The starting design was an antibody Fv set against an archaeal HTH arsR-type domain-containing protein, with its light chain (LC) mostly on the target's helices and its heavy chain (HC) mostly on the adjoining loops and strands. Every structure and outcome described here was predicted by computer, and none was measured.

Target: MLKAKVFKALSDPVRLKILTHLRNGEKCVCEIVPYIGIPQPLVSRHLAILKRCGLVKNRKMGNRRLYFVTDPAIFKIIDAVNDDLLSALLKHAVEQIV

Starting design: VH: DVQLQESGPGLVKPSQSLSLTCSVTGYTSTIGTVWNWIRQFPGNKLEWMGYIAGGRYPSYNPSLKNRVSITRDTSKNQFFLKLNSVTAEDTARYYCTRNLSSSTYWGQGTLVTVSA VL: DIVMTQSQKFMSTSVGDRVSITCKASQNVDLELAWYQQKPGQSPKLLIYSATNRYTGVPDRFTGSGSGTDFTLTINNMKSEDLADYFCQQMYKSHRTFGAGTKLELK

Structure prediction before any mutation:
Amino acid sequence: MLKAKVFKALSDPVRLKILTHLRNGEKCVCEIVPYIGIPQPLVSRHLAILKRCGLVKNRKMGNRRLYFVTDPAIFKIIDAVNDDLLSALLKHAVEQIV
Amino acid sequence: DVQLQESGPGLVKPSQSLSLTCSVTGYTSTIGTVWNWIRQFPGNKLEWMGYIAGGRYPSYNPSLKNRVSITRDTSKNQFFLKLNSVTAEDTARYYCTRNLSSSTYWGQGTLVTVSA
Amino acid sequence: DIVMTQSQKFMSTSVGDRVSITCKASQNVDLELAWYQQKPGQSPKLLIYSATNRYTGVPDRFTGSGSGTDFTLTINNMKSEDLADYFCQQMYKSHRTFGAGTKLELK
Repeated sequence: MLKAKVFKALSDPVRLKILTHLRNGEKCVCEIVPYIGIPQPLVSRHLAILKRCGLVKNRKMGNRRLYFVTDPAIFKIIDAVNDDLLSALLKHAVEQIV
Repeated sequence: DVQLQESGPGLVKPSQSLSLTCSVTGYTSTIGTVWNWIRQFPGNKLEWMGYIAGGRYPSYNPSLKNRVSITRDTSKNQFFLKLNSVTAEDTARYYCTRNLSSSTYWGQGTLVTVSA
Repeated sequence: DIVMTQSQKFMSTSVGDRVSITCKASQNVDLELAWYQQKPGQSPKLLIYSATNRYTGVPDRFTGSGSGTDFTLTINNMKSEDLADYFCQQMYKSHRTFGAGTKLELK
């Protein structure tokens, strides 16, 4: 698994929102879809991308599919892009503009 | 039907370590379950201490300055809190909690007093 | 750290009133906000998850609203059993934080 593949999977606001929601434990698609607020086929596509790279898995519980984060260490990477870093990067970007 | 029970010494001397056990019944932990330790100080302020997810990686409150560790024994359906170098400021009611799906379930809590 | 501010520490109210308890986050937390009720001598209990959804068994007089940084728990037709402490919690970051609580009291 290339690092670039993981970062590509993270480089989407919907997928980051899904992962943040799953940080608090497994959730069914029935809960994820209304939380994200976009049509179910689009949420399912994002979940498939996250699953394909190994960031999430699902399991069956009765008639429901429950999604969960496979390794919560991914949040150390996501959380490292914090407000201090974002502010510093913006400042550097602005300083390059006359 | 799920039960969370905190246990451990109710009195700990300053500079020693505080050790608590959370025993879980009525539920078999899955990789998708998040287990937290939360404490409530005199005056009712709540502080999240850390969690362990799927028994793989704990995550801790940075303000506890690496004094905290959370571990799990999957064979006994238990998880543990250790807090090192305690002071009177660590006197609180300690709770274990479960995050699963949309629920947060709280144990009854156990009072720990830090006093000479 | 994300600071959760409940600006009202105490609120005086009467049975039958509409009560609104506010919670403000120091930065965006999307909808990753929970409300808890705690009665004397009891553990906190979940009322609202994901900012707006009532947990199972919670009476429909409890409603959650808001997103981002400004959140409100509303109790319509307040009852005596609703006298309790109320806490918000953000779960947007791994480092979860709570509001200081709002105590609901009778006038």

Numbering is sequential along each chain, and residues without an HC or LC prefix are the target's. LC E32 lay against T20 and hydrogen-bonded to H21, N24 and Y35, while CDR-L3 held R23 and N24. HC G32 and HC S101 each paired backbone to backbone with E26, and HC S102 bonded to E31. Further along, HC I31 rested on F68, and HC A53 and HC Y57 met P72. Each trial edited the template, meaning the best design so far.

## Trial 1: LC 94

LC S94→R came out behind in the prediction and was dropped. The serine, in CDR-L3, had hydrogen-bonded to R23, whereas the arginine could not be placed reliably. Repulsion between two positive side chains was a plausible cause.

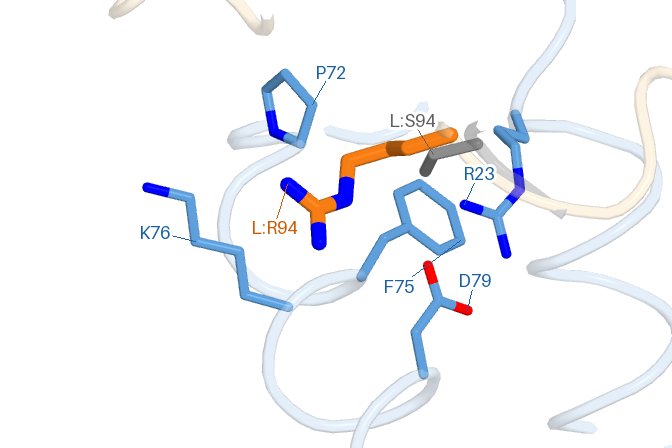
LC S94→R near R23, F75 and D79, with the old side chain gray, the new one orange and target residues blue. Throughout, dashed lines are the polar contacts of just the one model drawn; the text counts only contacts that most of the models share.

## Trial 2: HC 32 and 51, LC 32

Together, HC G32→A, HC Y51→L and LC E32→D fell far behind, leaving the template unchanged. The glycine had bonded to E26, the tyrosine had grazed R23 and F75, and the glutamate had linked H21, N24 and Y35. A methyl group might have crowded the backbone pairing, or the shorter aspartate might have fallen short of its partners, but the variant's placement was too uncertain to tell.

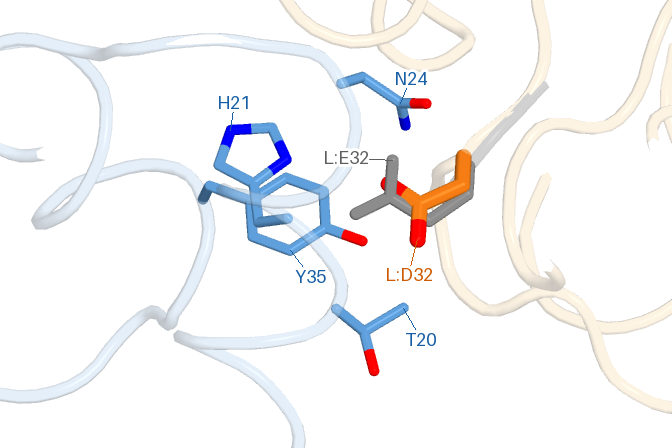
LC E32→D, overlaid on the template's pose, with T20, H21, N24 and Y35.

## Trial 3: HC 53

HC A53→Y came out ahead and became the template. Alanine at this CDR-H2 position had touched only P72. Tyrosine also lay against L22, R23, G25 and V69, and hydrogen-bonded to the backbones of L22 and V69. The ring apparently filled unused space while carrying its hydroxyl to the target's main chain.

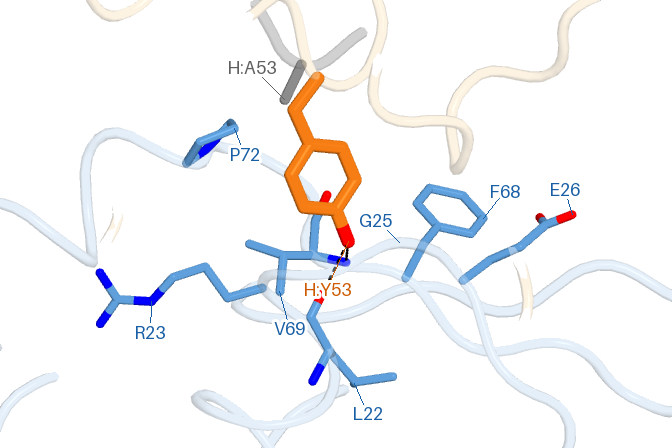
HC A53→Y among L22, R23, G25, V69 and P72.

## Trial 4: HC 31 and 57, LC 94

The prediction put HC I31→V, HC Y57→F and LC S94→E ahead, and all three were carried forward. Valine kept the contact with F68. Phenylalanine settled on D71 and P72, which the template's tyrosine no longer touched steadily. At LC 94, the bond to R23 gave way to one from the glutamate's backbone to D79, although this brought two acids close. LC R96 also gained contact with R23, and HC Y53 left G25. No single edit could be credited.

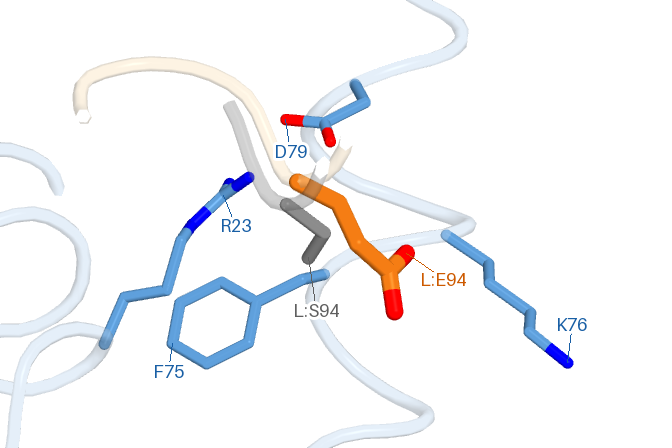
LC S94→E with R23, F75, K76 and D79.

## Trial 5: HC 101, LC 50 and 93

With HC S101→R, LC S50→Q and LC K93→H, the design came out behind and was set aside. The arginine kept the backbone pairing with E26 and replaced serine's hydrogen bond to E31 with a salt bridge. The glutamine stayed on Y35 and added a bond to H21, while histidine touched D79 as lysine had. These contacts explained little of the loss, though the arginine's approach to the positive R64 may have cost something.

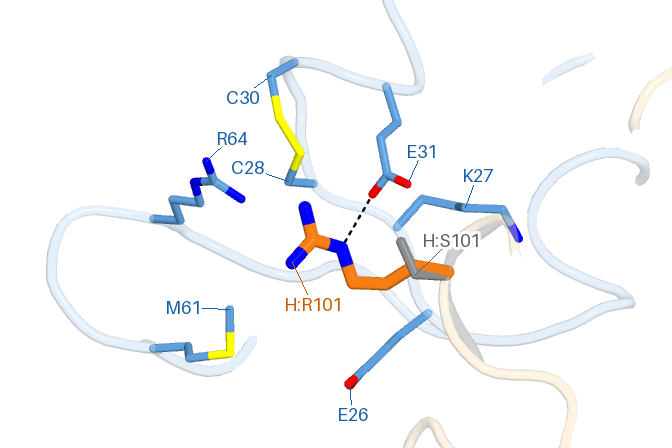
HC S101→R beside E26, K27, E31 and R64.

## Trial 6: HC 31, LC 32 and 50

HC V31→I, LC E32→S and LC S50→A landed far behind and were discarded. Isoleucine still met F68, but serine kept only the glutamate's bond to Y35, giving up T20, H21 and N24. Alanine lost contact with Y35, and HC T30 lost a bond to E26. The thinned network around LC 32 was the likeliest cause, though it was not isolated.

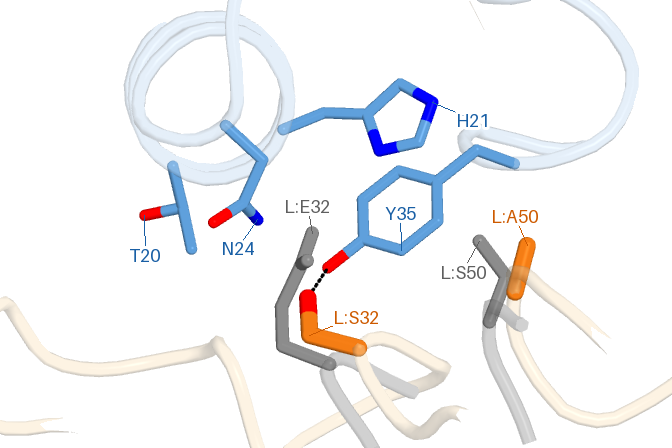
LC E32→S and LC S50→A facing T20, H21, N24 and Y35.

## Trial 7: LC 53

LC N53→R came out about level, so the template stood. The asparagine in CDR-L2 had no stable partner, and arginine merely brushed P34 and Y35. Elsewhere, LC Y92 lost its bond to R23 and LC K93 its contact with D79, with little net effect.

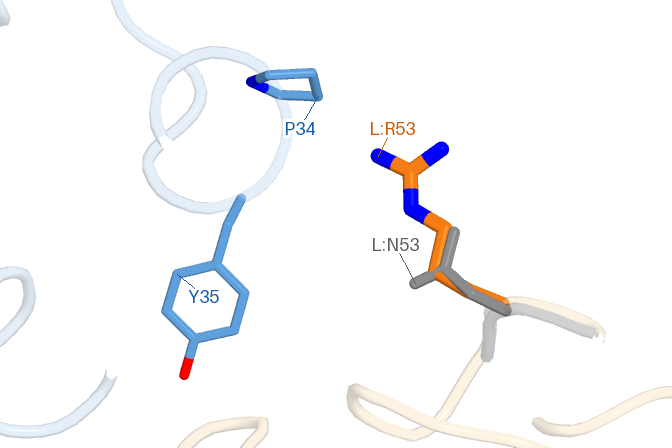
LC N53→R near P34 and Y35.

## Trial 8: HC 104

HC T104→I left the prediction essentially unchanged and was not adopted. Neither side chain at this CDR-H3 position engaged the target, and the small contact shifts in the light chain made little difference.

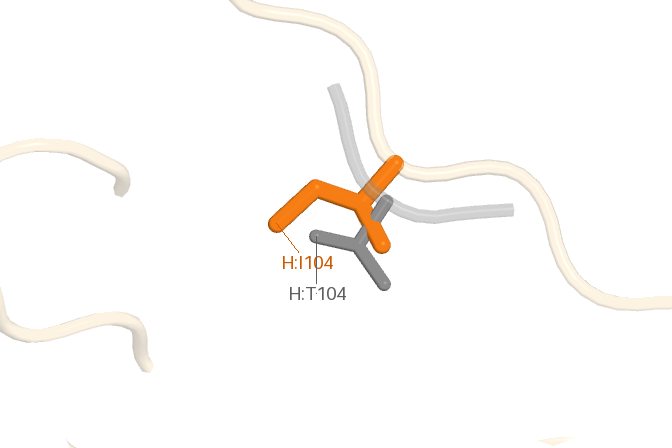
HC T104→I, with no target residue near enough to draw.

## Trial 9: LC 55

LC Y55→H ran about even with the template, which was retained. Neither ring at this CDR-L2 position made lasting contact with the target.

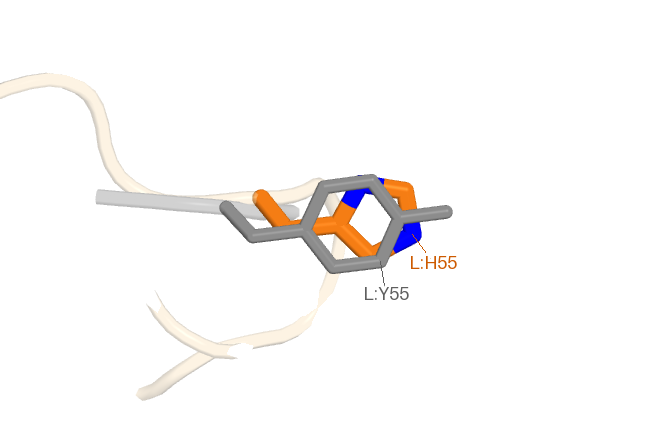
LC Y55→H, with no target residue in range.

## Trial 10: LC 32

On its own, LC E32→L came out behind and was rejected. Leucine lay against H21 and Y35 but could not reproduce glutamate's hydrogen bonds to them or to N24. LC D30 picked up a bond to Y35, while LC Q27, LC S50 and LC E94 lost contacts with D83, Y35 and D79, respectively. This CDR-L1 site seemed to need hydrogen-bond acceptors more than hydrophobic bulk.

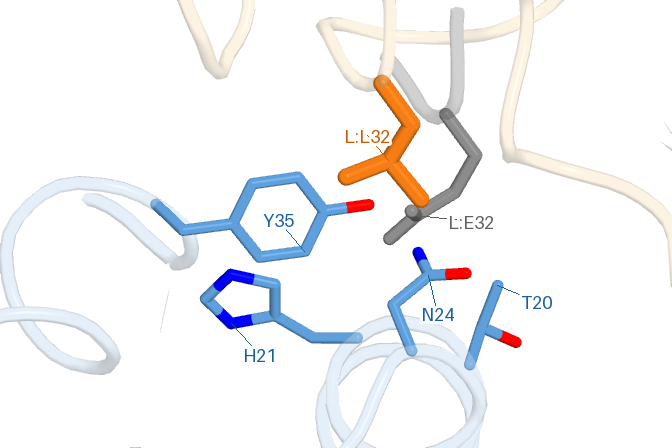
LC E32→L against T20, H21, N24 and Y35.

## Trial 11: HC 53 and 99, LC 92

Combining HC Y53→L, HC N99→T and LC Y92→H put the design far behind, and none was kept. The variant had no dependable placement. In the template, HC Y53 had bonded to the L22 and V69 backbones, LC Y92 had held T20 and R23, and HC N99 had only skimmed N24 and G25. Losing either tyrosine could have mattered, especially since leucine has no hydroxyl to offer.

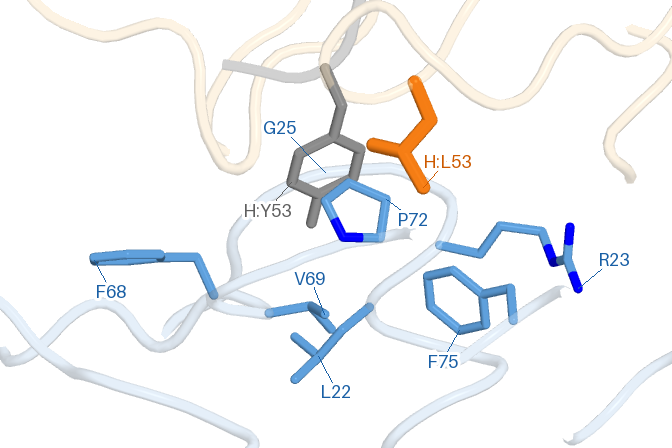
HC Y53→L with L22, R23, V69 and P72.

## Trial 12: HC 34, 59 and 104

HC V34→L, HC S59→Y and HC T104→I moved ahead in the prediction, giving a new template. Valine in CDR-H1 had scarcely reached R23, N24 and G25, whereas the longer leucine rested on N24. The other two positions had no steady contact before or after. LC E94 now lay against F75 and R23, forming a salt bridge with the latter, while HC T30 let go of E26 and R59, and HC Y53 lost its bond to L22. Leucine's reach was a reasonable explanation, but that edit was never tested alone.

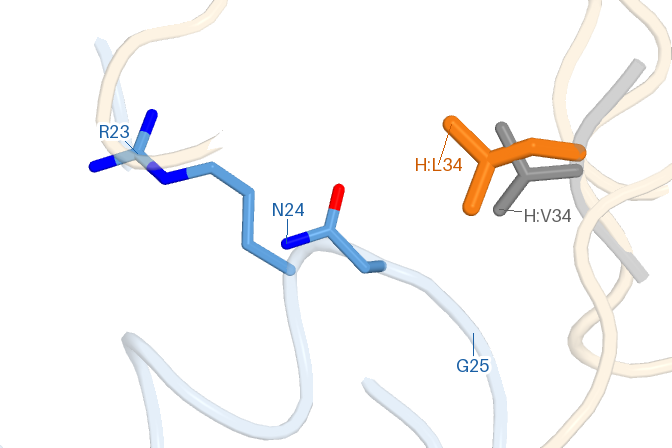
HC V34→L next to R23, N24 and G25.

## Trial 13: HC 57 and 101, LC 94

The variant with HC F57→K, HC S101→K and LC E94→Q came out behind, and the template held. HC K57 lost the ring's contacts with D71 and P72. HC K101 kept the E26 pairing and reached K27 and L66, but gave up the bond to E31. Glutamine stayed on R23 and F75, with a hydrogen bond in place of the salt bridge. Any of these losses could have contributed.

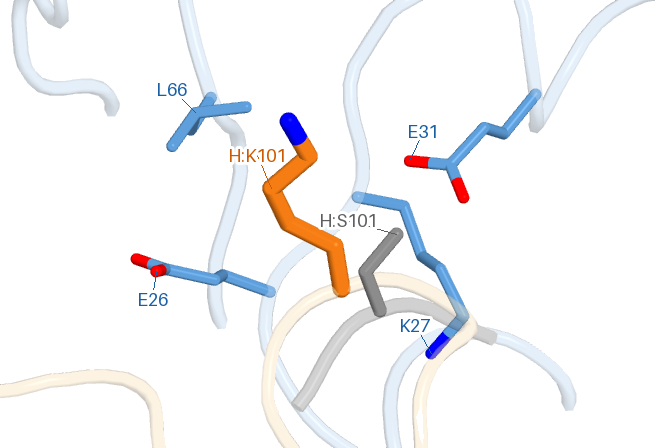
HC S101→K with E26, K27, E31 and L66.

## Trial 14: LC 53

Retried on the newer template, LC N53→R again came out roughly level and was left out. Arginine grazed P34, where asparagine had made no stable contact.

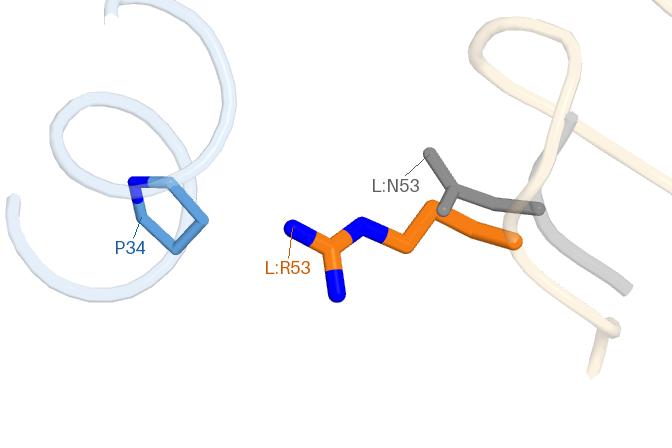
LC N53→R beside P34.

## Trial 15: LC 55

A repeat of LC Y55→H ended neither ahead nor behind and was not kept. As before, neither residue engaged the target.

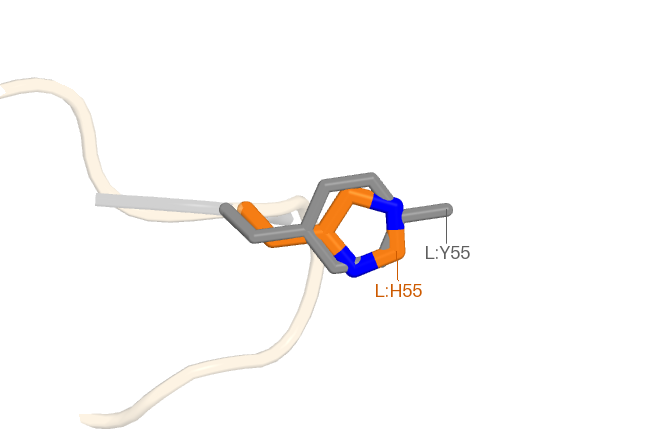
LC Y55→H, with no target residue close enough to show.

## The resulting design

The best design was the template from trial 12, carrying HC I31→V, HC V34→L, HC A53→Y, HC Y57→F, HC S59→Y, HC T104→I and LC S94→E. It came out far ahead of the start in the prediction, with moderate confidence in its modelled interface.

Best design: VH: DVQLQESGPGLVKPSQSLSLTCSVTGYTSTVGTLWNWIRQFPGNKLEWMGYIYGGRFPYYNPSLKNRVSITRDTSKNQFFLKLNSVTAEDTARYYCTRNLSSSIYWGQGTLVTVSA VL: DIVMTQSQKFMSTSVGDRVSITCKASQNVDLELAWYQQKPGQSPKLLIYSATNRYTGVPDRFTGSGSGTDFTLTINNMKSEDLADYFCQQMYKEHRTFGAGTKLELK

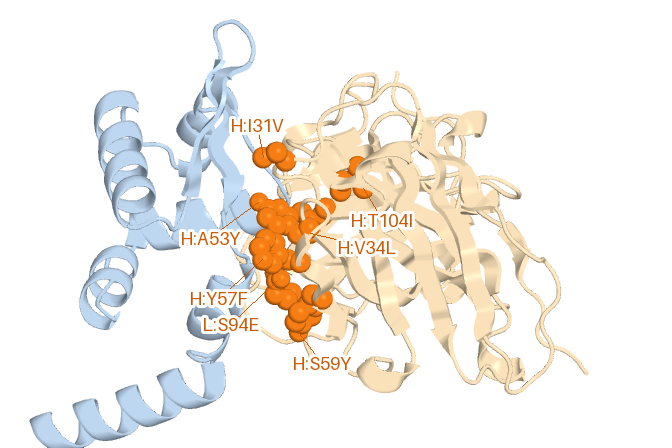
The whole complex, with the target pale blue, the binder pale orange and side chains that differ from the start as orange spheres.

Against this target, the predictions favored a binder that surrounded the stretch from T20 to E26 and also held Y35 and P72. Single edits gave the clearest support to tyrosine at HC 53, packing on P72 and bonding to the V69 backbone, and to glutamate at LC 32, bonding to N24 and Y35. Grouped edits suggested leucine at HC 34 against N24, phenylalanine at HC 57 over D71 and P72, and glutamate at LC 94 beside R23. Every template also kept HC G32 and HC S101 paired with E26, HC S102 on E31, LC Y92 on T20, and LC M91 and LC R96 on N24.

The predictions disfavored arginine at LC 94 and a hydrophobic side chain at LC 32. Less certainly, since the edits came in groups, they disfavored shorter residues at LC 32 and long positive ones at HC 57 or HC 101. Single edits at the margin, at LC 53, LC 55 and HC 104, offered no clear gain.